# Side-chain edits in a minibinder against an Acidilobus protein

The target was the dinitrogenase iron-molybdenum cofactor biosynthesis domain-containing protein from Acidilobus.

Target sequence: MRIAIFYGGQDFALQPLSRAEVLGIIDEEQKVVEQYENPAPEMGSQAAIEGLIELGAKAVIVRDDTLSQSEYKALKGQVKFMPTQLGNLYDVLEHLEEVKQGAKDQLEGLEQGESAQQES

Starting binder sequence: MIFKIKLDKVNEKEVFKYEKELQKILEEKGLDVKVFVIKVNGEYFLVLDPDDEEEKKVMEALEEFYKIIKSQ

The predicted pose of the binder on its target:
Amino acid sequence: MRIAIFYGGQDFALQPLSRAEVLGIIDEEQKVVEQYENPAPEMGSQAAIEGLIELGAKAVIVRDDTLSQSEYKALKGQVKFMPTQLGNLYDVLEHLEEVKQGAKDQLEGLEQGESAQQES
Amino acid sequence: MIFKIKLDKVNEKEVFKYEKELQKILEEKGLDVKVFVIKVNGEYFLVLDPDDEEEKKVMEALEEFYKIIKSQ
Repeated sequence: MRIAIFYGGQDFALQPLSRAEVLGIIDEEQKVVEQYENPAPEMGSQAAIEGLIELGAKAVIVRDDTLSQSEYKALKGQVKFMPTQLGNLYDVLEHLEEVKQGAKDQLEGLEQGESAQQES
Repeated sequence: MIFKIKLDKVNEKEVFKYEKELQKILEEKGLDVKVFVIKVNGEYFLVLDPDDEEEKKVMEALEEFYKIIKSQ
């Protein structure tokens, strides 16, 4: 399975999809992480989403609360979500089977459809 | 500390051979440190991130590793 992950190129720290320096693809069959420049910082999040799908990702690893509603909606139905509290690529790779066990089709915190804006 | 070892002019078969060789050296030194392979623009890197206490032993393992890959 190919799994998308977003991180910093020097410290491997997980970063939000919209700001991350690197779009990584974990290829479980080849046991390699393919590292690509993330287009989102210059071209917007949709470019990164289209990129990871074109690269054959079937899942995306995300840190809690780092996806916007628009990013979530664009990814939902295209990939499974693998939420994590781990901080960097190396820790994710060490615990990849545990991260995969958390795979889900939707993220409940983003399914409410409510704006994070204060109404009251 | 993250160690990134660039493997010059290697193909896919060779990269995993070297990854296994480094894993063996680490195990022989009693180090429980996992090695990962990253591919960037067609180039391969071995990556490991030992705890602070293990860094000096890992550097010794890397010195042994470099001797082995130079002899091949």

All structures and binding outcomes described here were predicted by computation, and none was measured.

## Isoleucine in place of Val47

Our model suggested that isoleucine in place of the binder's Val47 enhanced recognition of the target. From the third strand, valine had rested against the target's Phe12. Isoleucine kept that contact and also reached the target's Tyr90, so its one extra carbon probably helped fill the space between two aromatic rings. This candidate replaced the starting design as the reference, the best design so far and the basis for further edits.

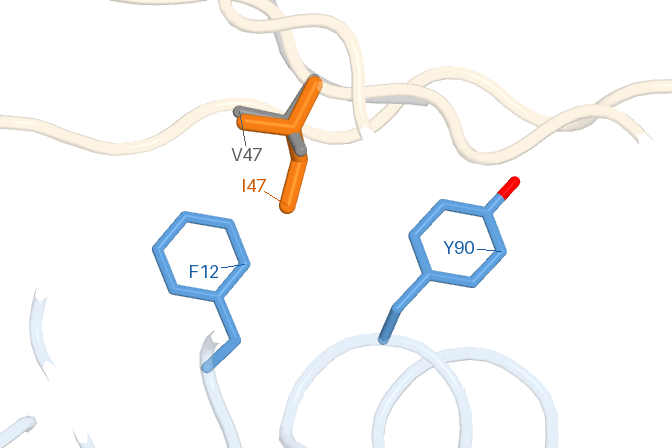
Isoleucine in place of Val47, with the old side chain in gray, the new one in orange, and the target's Phe12 and Tyr90 in blue. In every panel, a dashed line is a polar contact in that particular model; only those that persist from model to model count as bonds in the text.

## Arginine in place of Lys39

Arginine in place of Lys39 was predicted to make the binder neither tighter nor looser than the reference. Lys39, on the binder's second strand, formed backbone hydrogen bonds with the backbone of the target's Val33 and Gln35, as paired strands do. Arginine preserved these and lay against the target's Glu34, forming a salt bridge. An exposed ion pair often gains little over the hydration it replaces, which may explain the result. Lysine stayed.

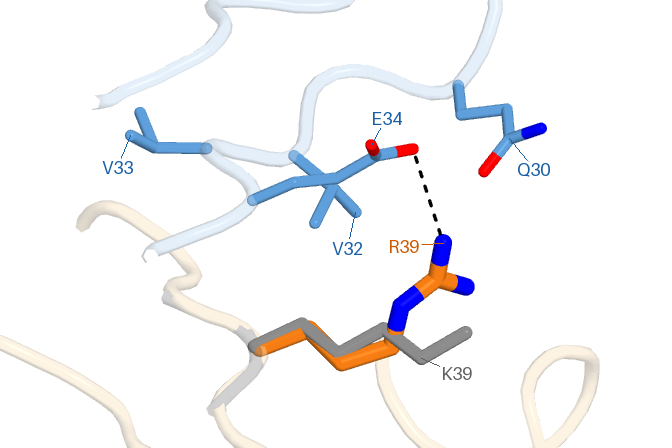
Arginine in place of Lys39, with the target's Gln30, Val32, Val33 and Glu34.

## Tyrosine in place of Ile47

Tyrosine in place of the binder's Ile47 seemed to diminish predicted affinity sharply. Isoleucine had touched both Phe12 and Tyr90 of the target, whereas tyrosine met only Phe12. Its broad, rigid ring probably fitted this space less well than a compact aliphatic group, and the reference kept isoleucine.

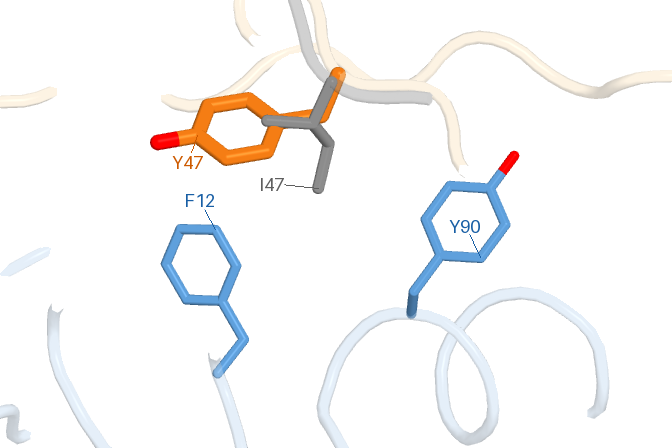
Tyrosine in place of Ile47, beside the target's Phe12 and Tyr90.

## Leucine in place of Phe36

When introduced into the binder's second strand, leucine in place of Phe36 severely impaired modelled binding. The phenyl ring had lain against Tyr90, Leu93 and Glu94 on a target helix, but with leucine the binder could not be placed reliably. Hydrophobic character alone was apparently insufficient, and this patch may need the reach and flat face of a ring. The edit was dropped.

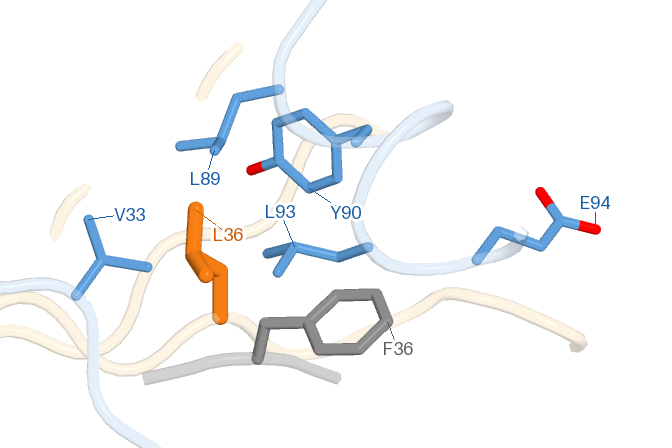
Leucine in place of Phe36, with the target's Val33, Leu89, Tyr90, Leu93 and Glu94.

## Glycine in place of Ile38

With glycine in place of the binder's Ile38, computed affinity decreased steeply. Isoleucine had extended from the second strand to the target's Phe12, and the glycine candidate gave no trustworthy bound arrangement. Glycine removes the nonpolar side chain and makes a strand more flexible, either of which could have undermined the pairing with the target. Ile38 was retained.

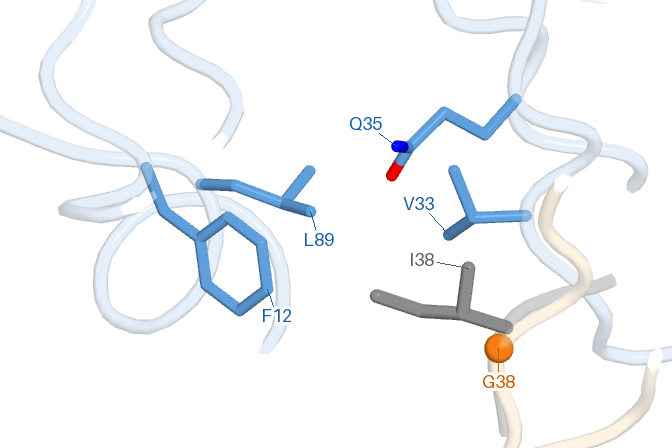
Glycine in place of Ile38, overlaid on the earlier design's pose, with the target's Phe12, Val33, Gln35 and Leu89.

## Tyrosine in place of Lys39

Tyrosine in place of the binder's Lys39 was assessed, and the predicted verdict was neutral. The main-chain hydrogen bonds to the target's Val33 and Gln35 persisted, and the ring added no contact. As with arginine, the position seemed to contribute chiefly through its backbone. The reference was unchanged.

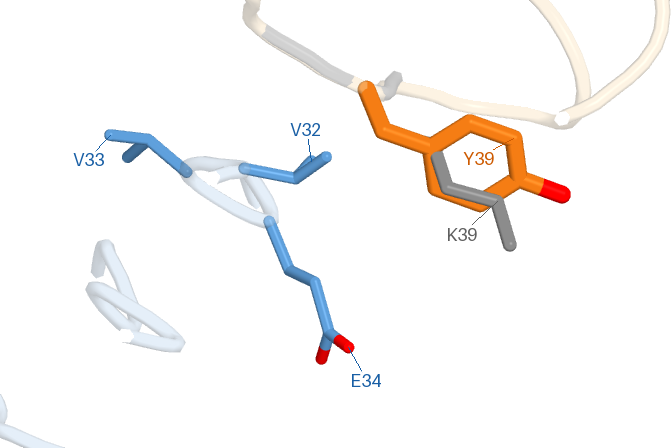
Tyrosine in place of Lys39, near the target's Val32, Val33 and Glu34.

## Arginine in place of Ile47

Our model indicated that arginine in place of the binder's Ile47 hindered recognition. Isoleucine had bridged the target's Phe12 and Tyr90, but arginine found no lasting partner, and the binder sat differently on the target. A long, charged side chain was presumably a poor substitute for compact nonpolar packing. The candidate was set aside.

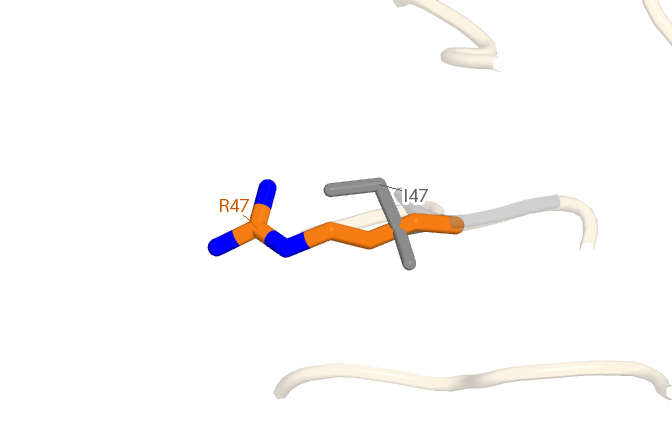
Arginine in place of Ile47, with the old binder overlaid on the new pose and no target residue near enough to draw.

## Arginine in place of Leu48

Arginine in place of Leu48 made for a much looser binder than the reference, according to the prediction. This third-strand leucine had only grazed the target's Tyr90, yet with arginine the whole placement became uncertain. So slight a contact did not explain the loss. Because neighboring side chains in a strand point opposite ways, Leu48 may have faced the binder's own core, where a charge would be disruptive. Leucine stayed.

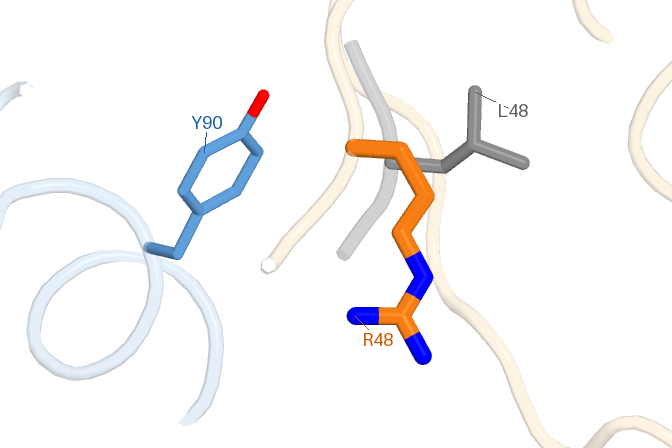
Arginine in place of Leu48, with the target's Tyr90.

## Lysine in place of Asp49

Lysine in place of the binder's Asp49 appeared to enhance computed affinity. In the loop after the third strand, aspartate had leaned on the target's Tyr90. Lysine did the same and added a salt bridge to the target's Asp91. Reversing the charge plausibly turned a repulsion between nearby acids into an attraction. This candidate became the reference, carrying both Ile47 and Lys49.

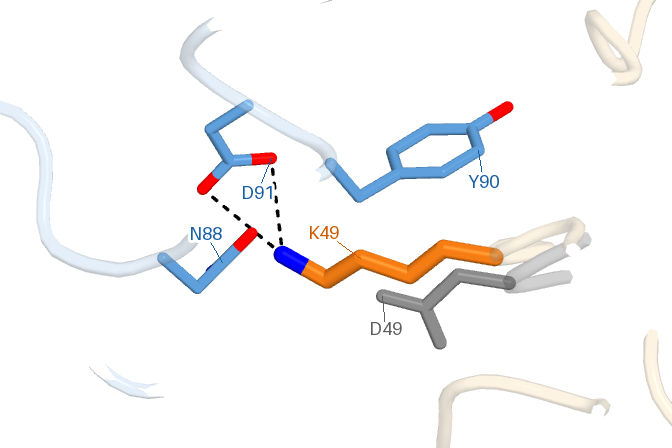
Lysine in place of Asp49, with the target's Asn88, Tyr90 and Asp91.

## Leucine in place of Ile38

When introduced into this binder, leucine in place of Ile38 had no appreciable effect on predicted binding. In the new reference, isoleucine touched the target's Phe12 and Gln35, and leucine reached both as well as Val33. Considered alongside glycine, this suggested that the position needed nonpolar bulk but tolerated different branching. The edit was not carried forward.

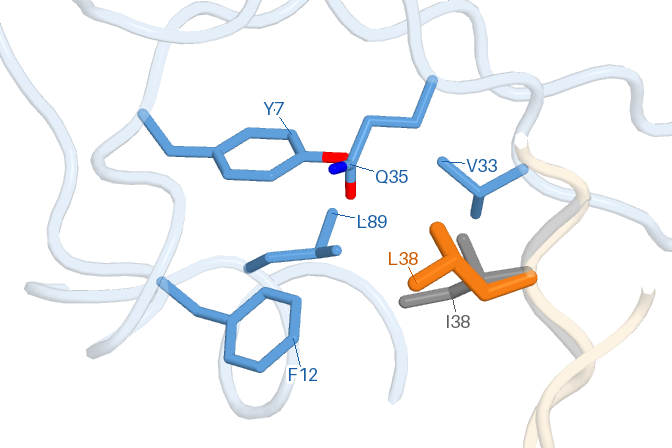
Leucine in place of Ile38, among the target's Tyr7, Phe12, Val33, Gln35 and Leu89.

## Arginine in place of Lys39

With arginine in place of Lys39, this time in the binder bearing Lys49, expected affinity held. The backbone bonds to the target's Val33 and Gln35 remained. Arginine also hydrogen-bonded to the target's Gln30, rested on Val32 and formed a salt bridge with Glu34. The cost of ordering and dehydrating a flexible side chain may have offset these additions, and the reference again kept lysine.

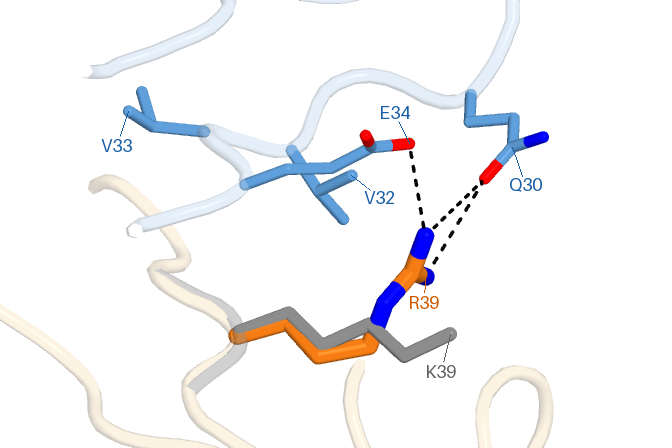
Arginine in place of Lys39, alongside the target's Gln30, Val32, Val33 and Glu34.

## Arginine in place of Lys24

For arginine in place of Lys24, the computed verdict was neutral. At this site in the binder's first helix, neither residue engaged the target consistently. Exchanging one positive side chain for another away from the interface presumably altered little, and the edit was not kept.

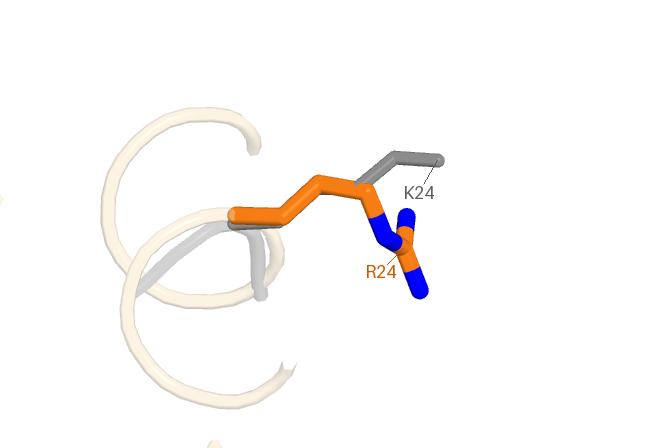
Arginine in place of Lys24, with no target residue close enough to show.

## Glycine in place of Lys9

Our model suggested that glycine in place of the binder's Lys9 did not affect recognition. This loop position had no persistent contact with the target before or after. Unlike the strand at position 38, the loop could apparently give up a side chain at little cost. The reference stood.

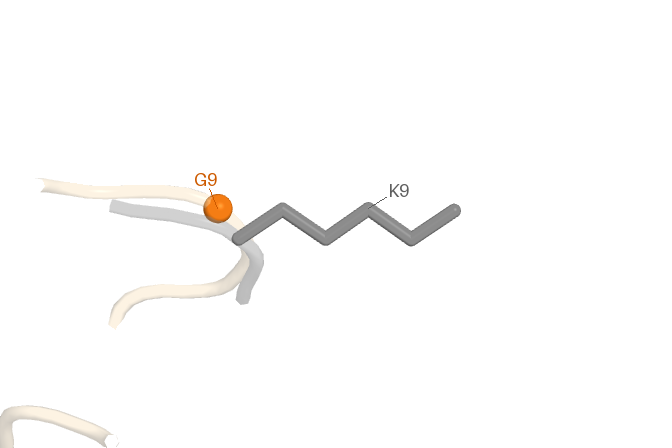
Glycine in place of Lys9, with no target residue within drawing range.

## Lysine in place of Asp51

Lysine in place of Asp51 likely left the modelled binder neither tighter nor looser. Neither side chain at this binder loop position settled against the target. The same charge reversal had helped at position 49, probably because an acidic partner lay within reach there. Asp51 was retained.

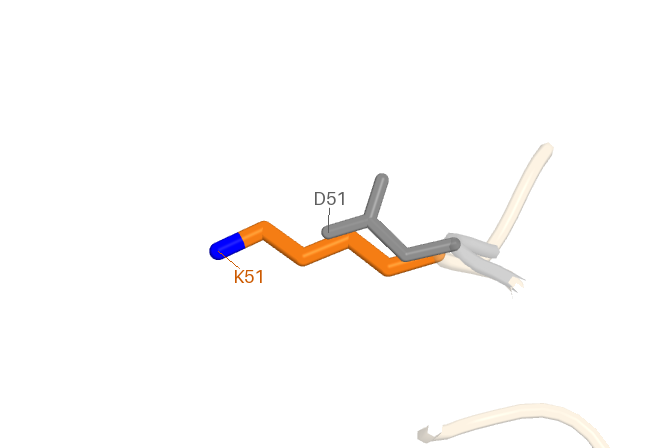
Lysine in place of Asp51, with no target residue near enough to appear.

## Glutamine in place of Glu12

Glutamine in place of the binder's Glu12 seemed to leave predicted affinity intact. From the first helix, glutamate had merely brushed the target's Gln30, whereas glutamine formed a hydrogen bond with it. Water competes well for such polar groups, so the net benefit may have been negligible. The candidate was not adopted.

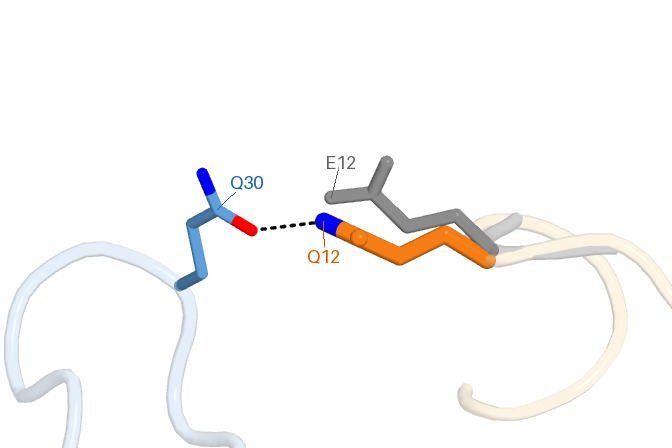
Glutamine in place of Glu12, with the target's Gln30.

## Glutamate in place of Lys39

Once introduced into the binder, glutamate in place of Lys39 had essentially no effect on computed binding. The backbone still paired with the target's Val33 and Gln35. Positive, aromatic and negative side chains had now fared alike, strengthening the inference that the main chain did the work here. The reference did not change.

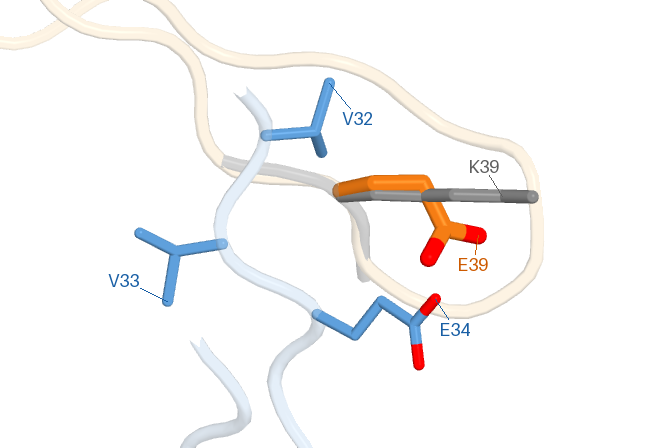
Glutamate in place of Lys39, beside the target's Val32, Val33 and Glu34.

## Isoleucine in place of Val37

With isoleucine in place of the binder's Val37, modelled affinity held steady. Both second-strand residues touched the target's Val32 and made a main-chain hydrogen bond with its Val33. However, the binder's Phe16 lost its own contact with Val32, so the larger side chain may simply have redistributed the packing. Valine stayed.

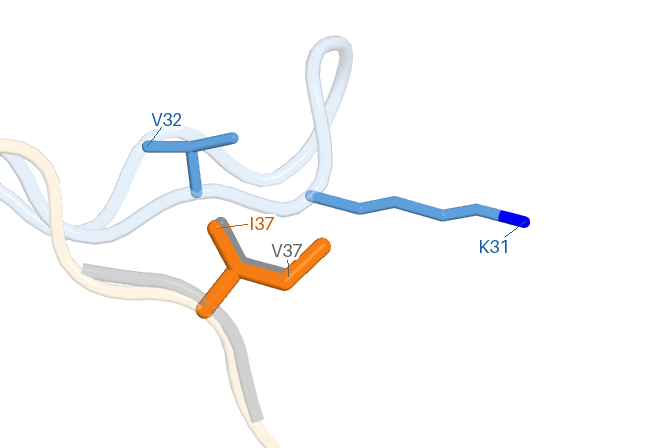
Isoleucine in place of Val37, with the target's Lys31 and Val32.

## Valine in place of Leu48

Valine in place of the binder's Leu48 drew a neutral verdict in the prediction. Like leucine, it made only glancing contact with the target's Tyr90. Tolerance of valine but not arginine was consistent with a nonpolar role within the binder's fold. The edit was not carried forward.

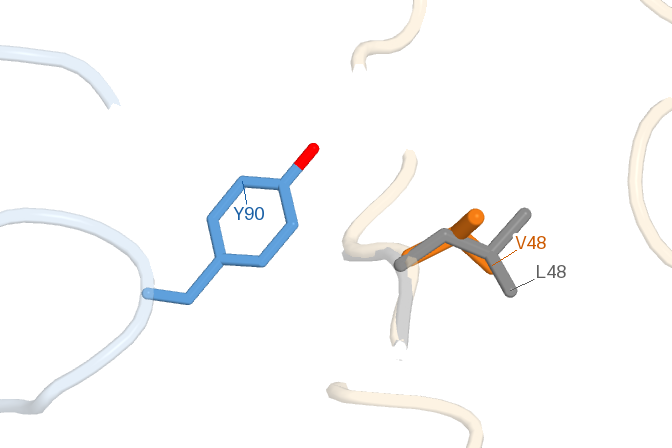
Valine in place of Leu48, near the target's Tyr90.

## Tryptophan in place of Tyr44

Our model indicated that tryptophan in place of the binder's Tyr44 left recognition about the same. On the third strand, tyrosine had lacked a stable target contact, while the larger indole reached the target's Val32. Meanwhile, the binder's Val37 lost its contact with that residue, and the binder's Ile38 parted from the target's Gln35. The gain and losses may have cancelled, and the reference stood.

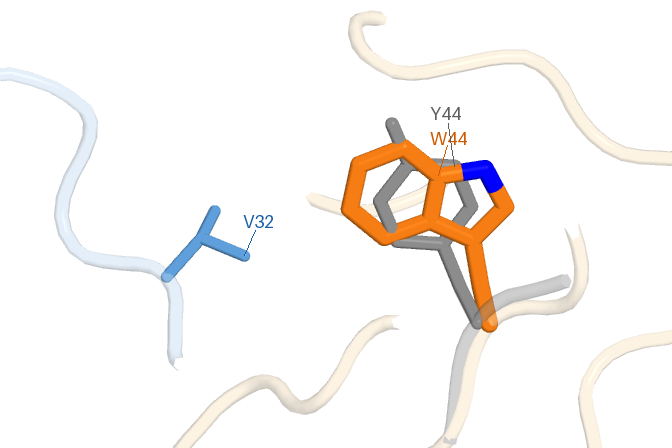
Tryptophan in place of Tyr44, with the target's Val32.

## The resulting design

The best design overall carried isoleucine in place of Val47 and lysine in place of Asp49. It was predicted to bind far better than the starting design, and its interface was modelled with confidence.

Final binder sequence: MIFKIKLDKVNEKEVFKYEKELQKILEEKGLDVKVFVIKVNGEYFLILKPDDEEEKKVMEALEEFYKIIKSQ

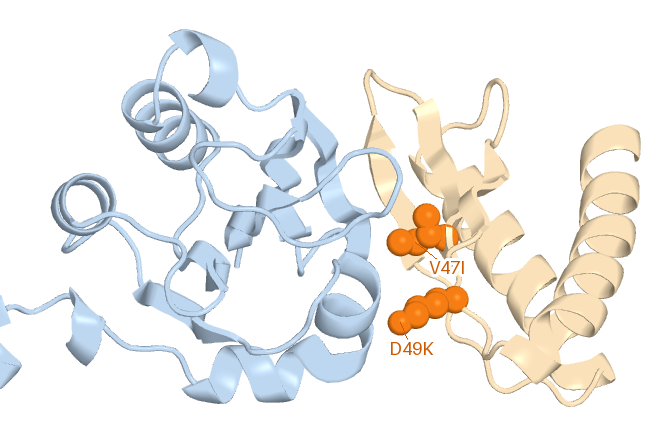
The whole final complex, with the target in pale blue, the binder in pale orange, and side chains that differ from the start as orange spheres.

## What the target asked of a binder

The predictions favored a binder strand paired with the target's Val33 and Gln35 through the backbone of binder positions 37 and 39. Position 37 accepted valine or isoleucine, and position 39 accepted every side chain tried. On the same strand, they favored an aromatic ring at position 36, against the target's Tyr90, Leu93 and Glu94, and isoleucine or leucine at position 38, against its Phe12.

Beside the target's Tyr90, the preferred binder residues were a compact, nonpolar isoleucine at position 47 and a positive lysine at position 49, which paired with the target's Asp91. In the final model, Ile47 touched only Tyr90, while the binder's Ile2 met both Phe12 and Tyr90. That residue and the binder's Phe16, Lys34 and Val40 all contacted the target but were never edited, so their preferences remained unknown.

The changes to avoid in the binder, by these predictions, were leucine at position 36, glycine at 38, tyrosine or arginine at 47, and arginine at the apparently inward-facing 48. Extra polar contacts from binder positions 12 and 39 brought no clear benefit. The computed gains came from fitting shape and charge to the patch around the target's Tyr90 and Asp91.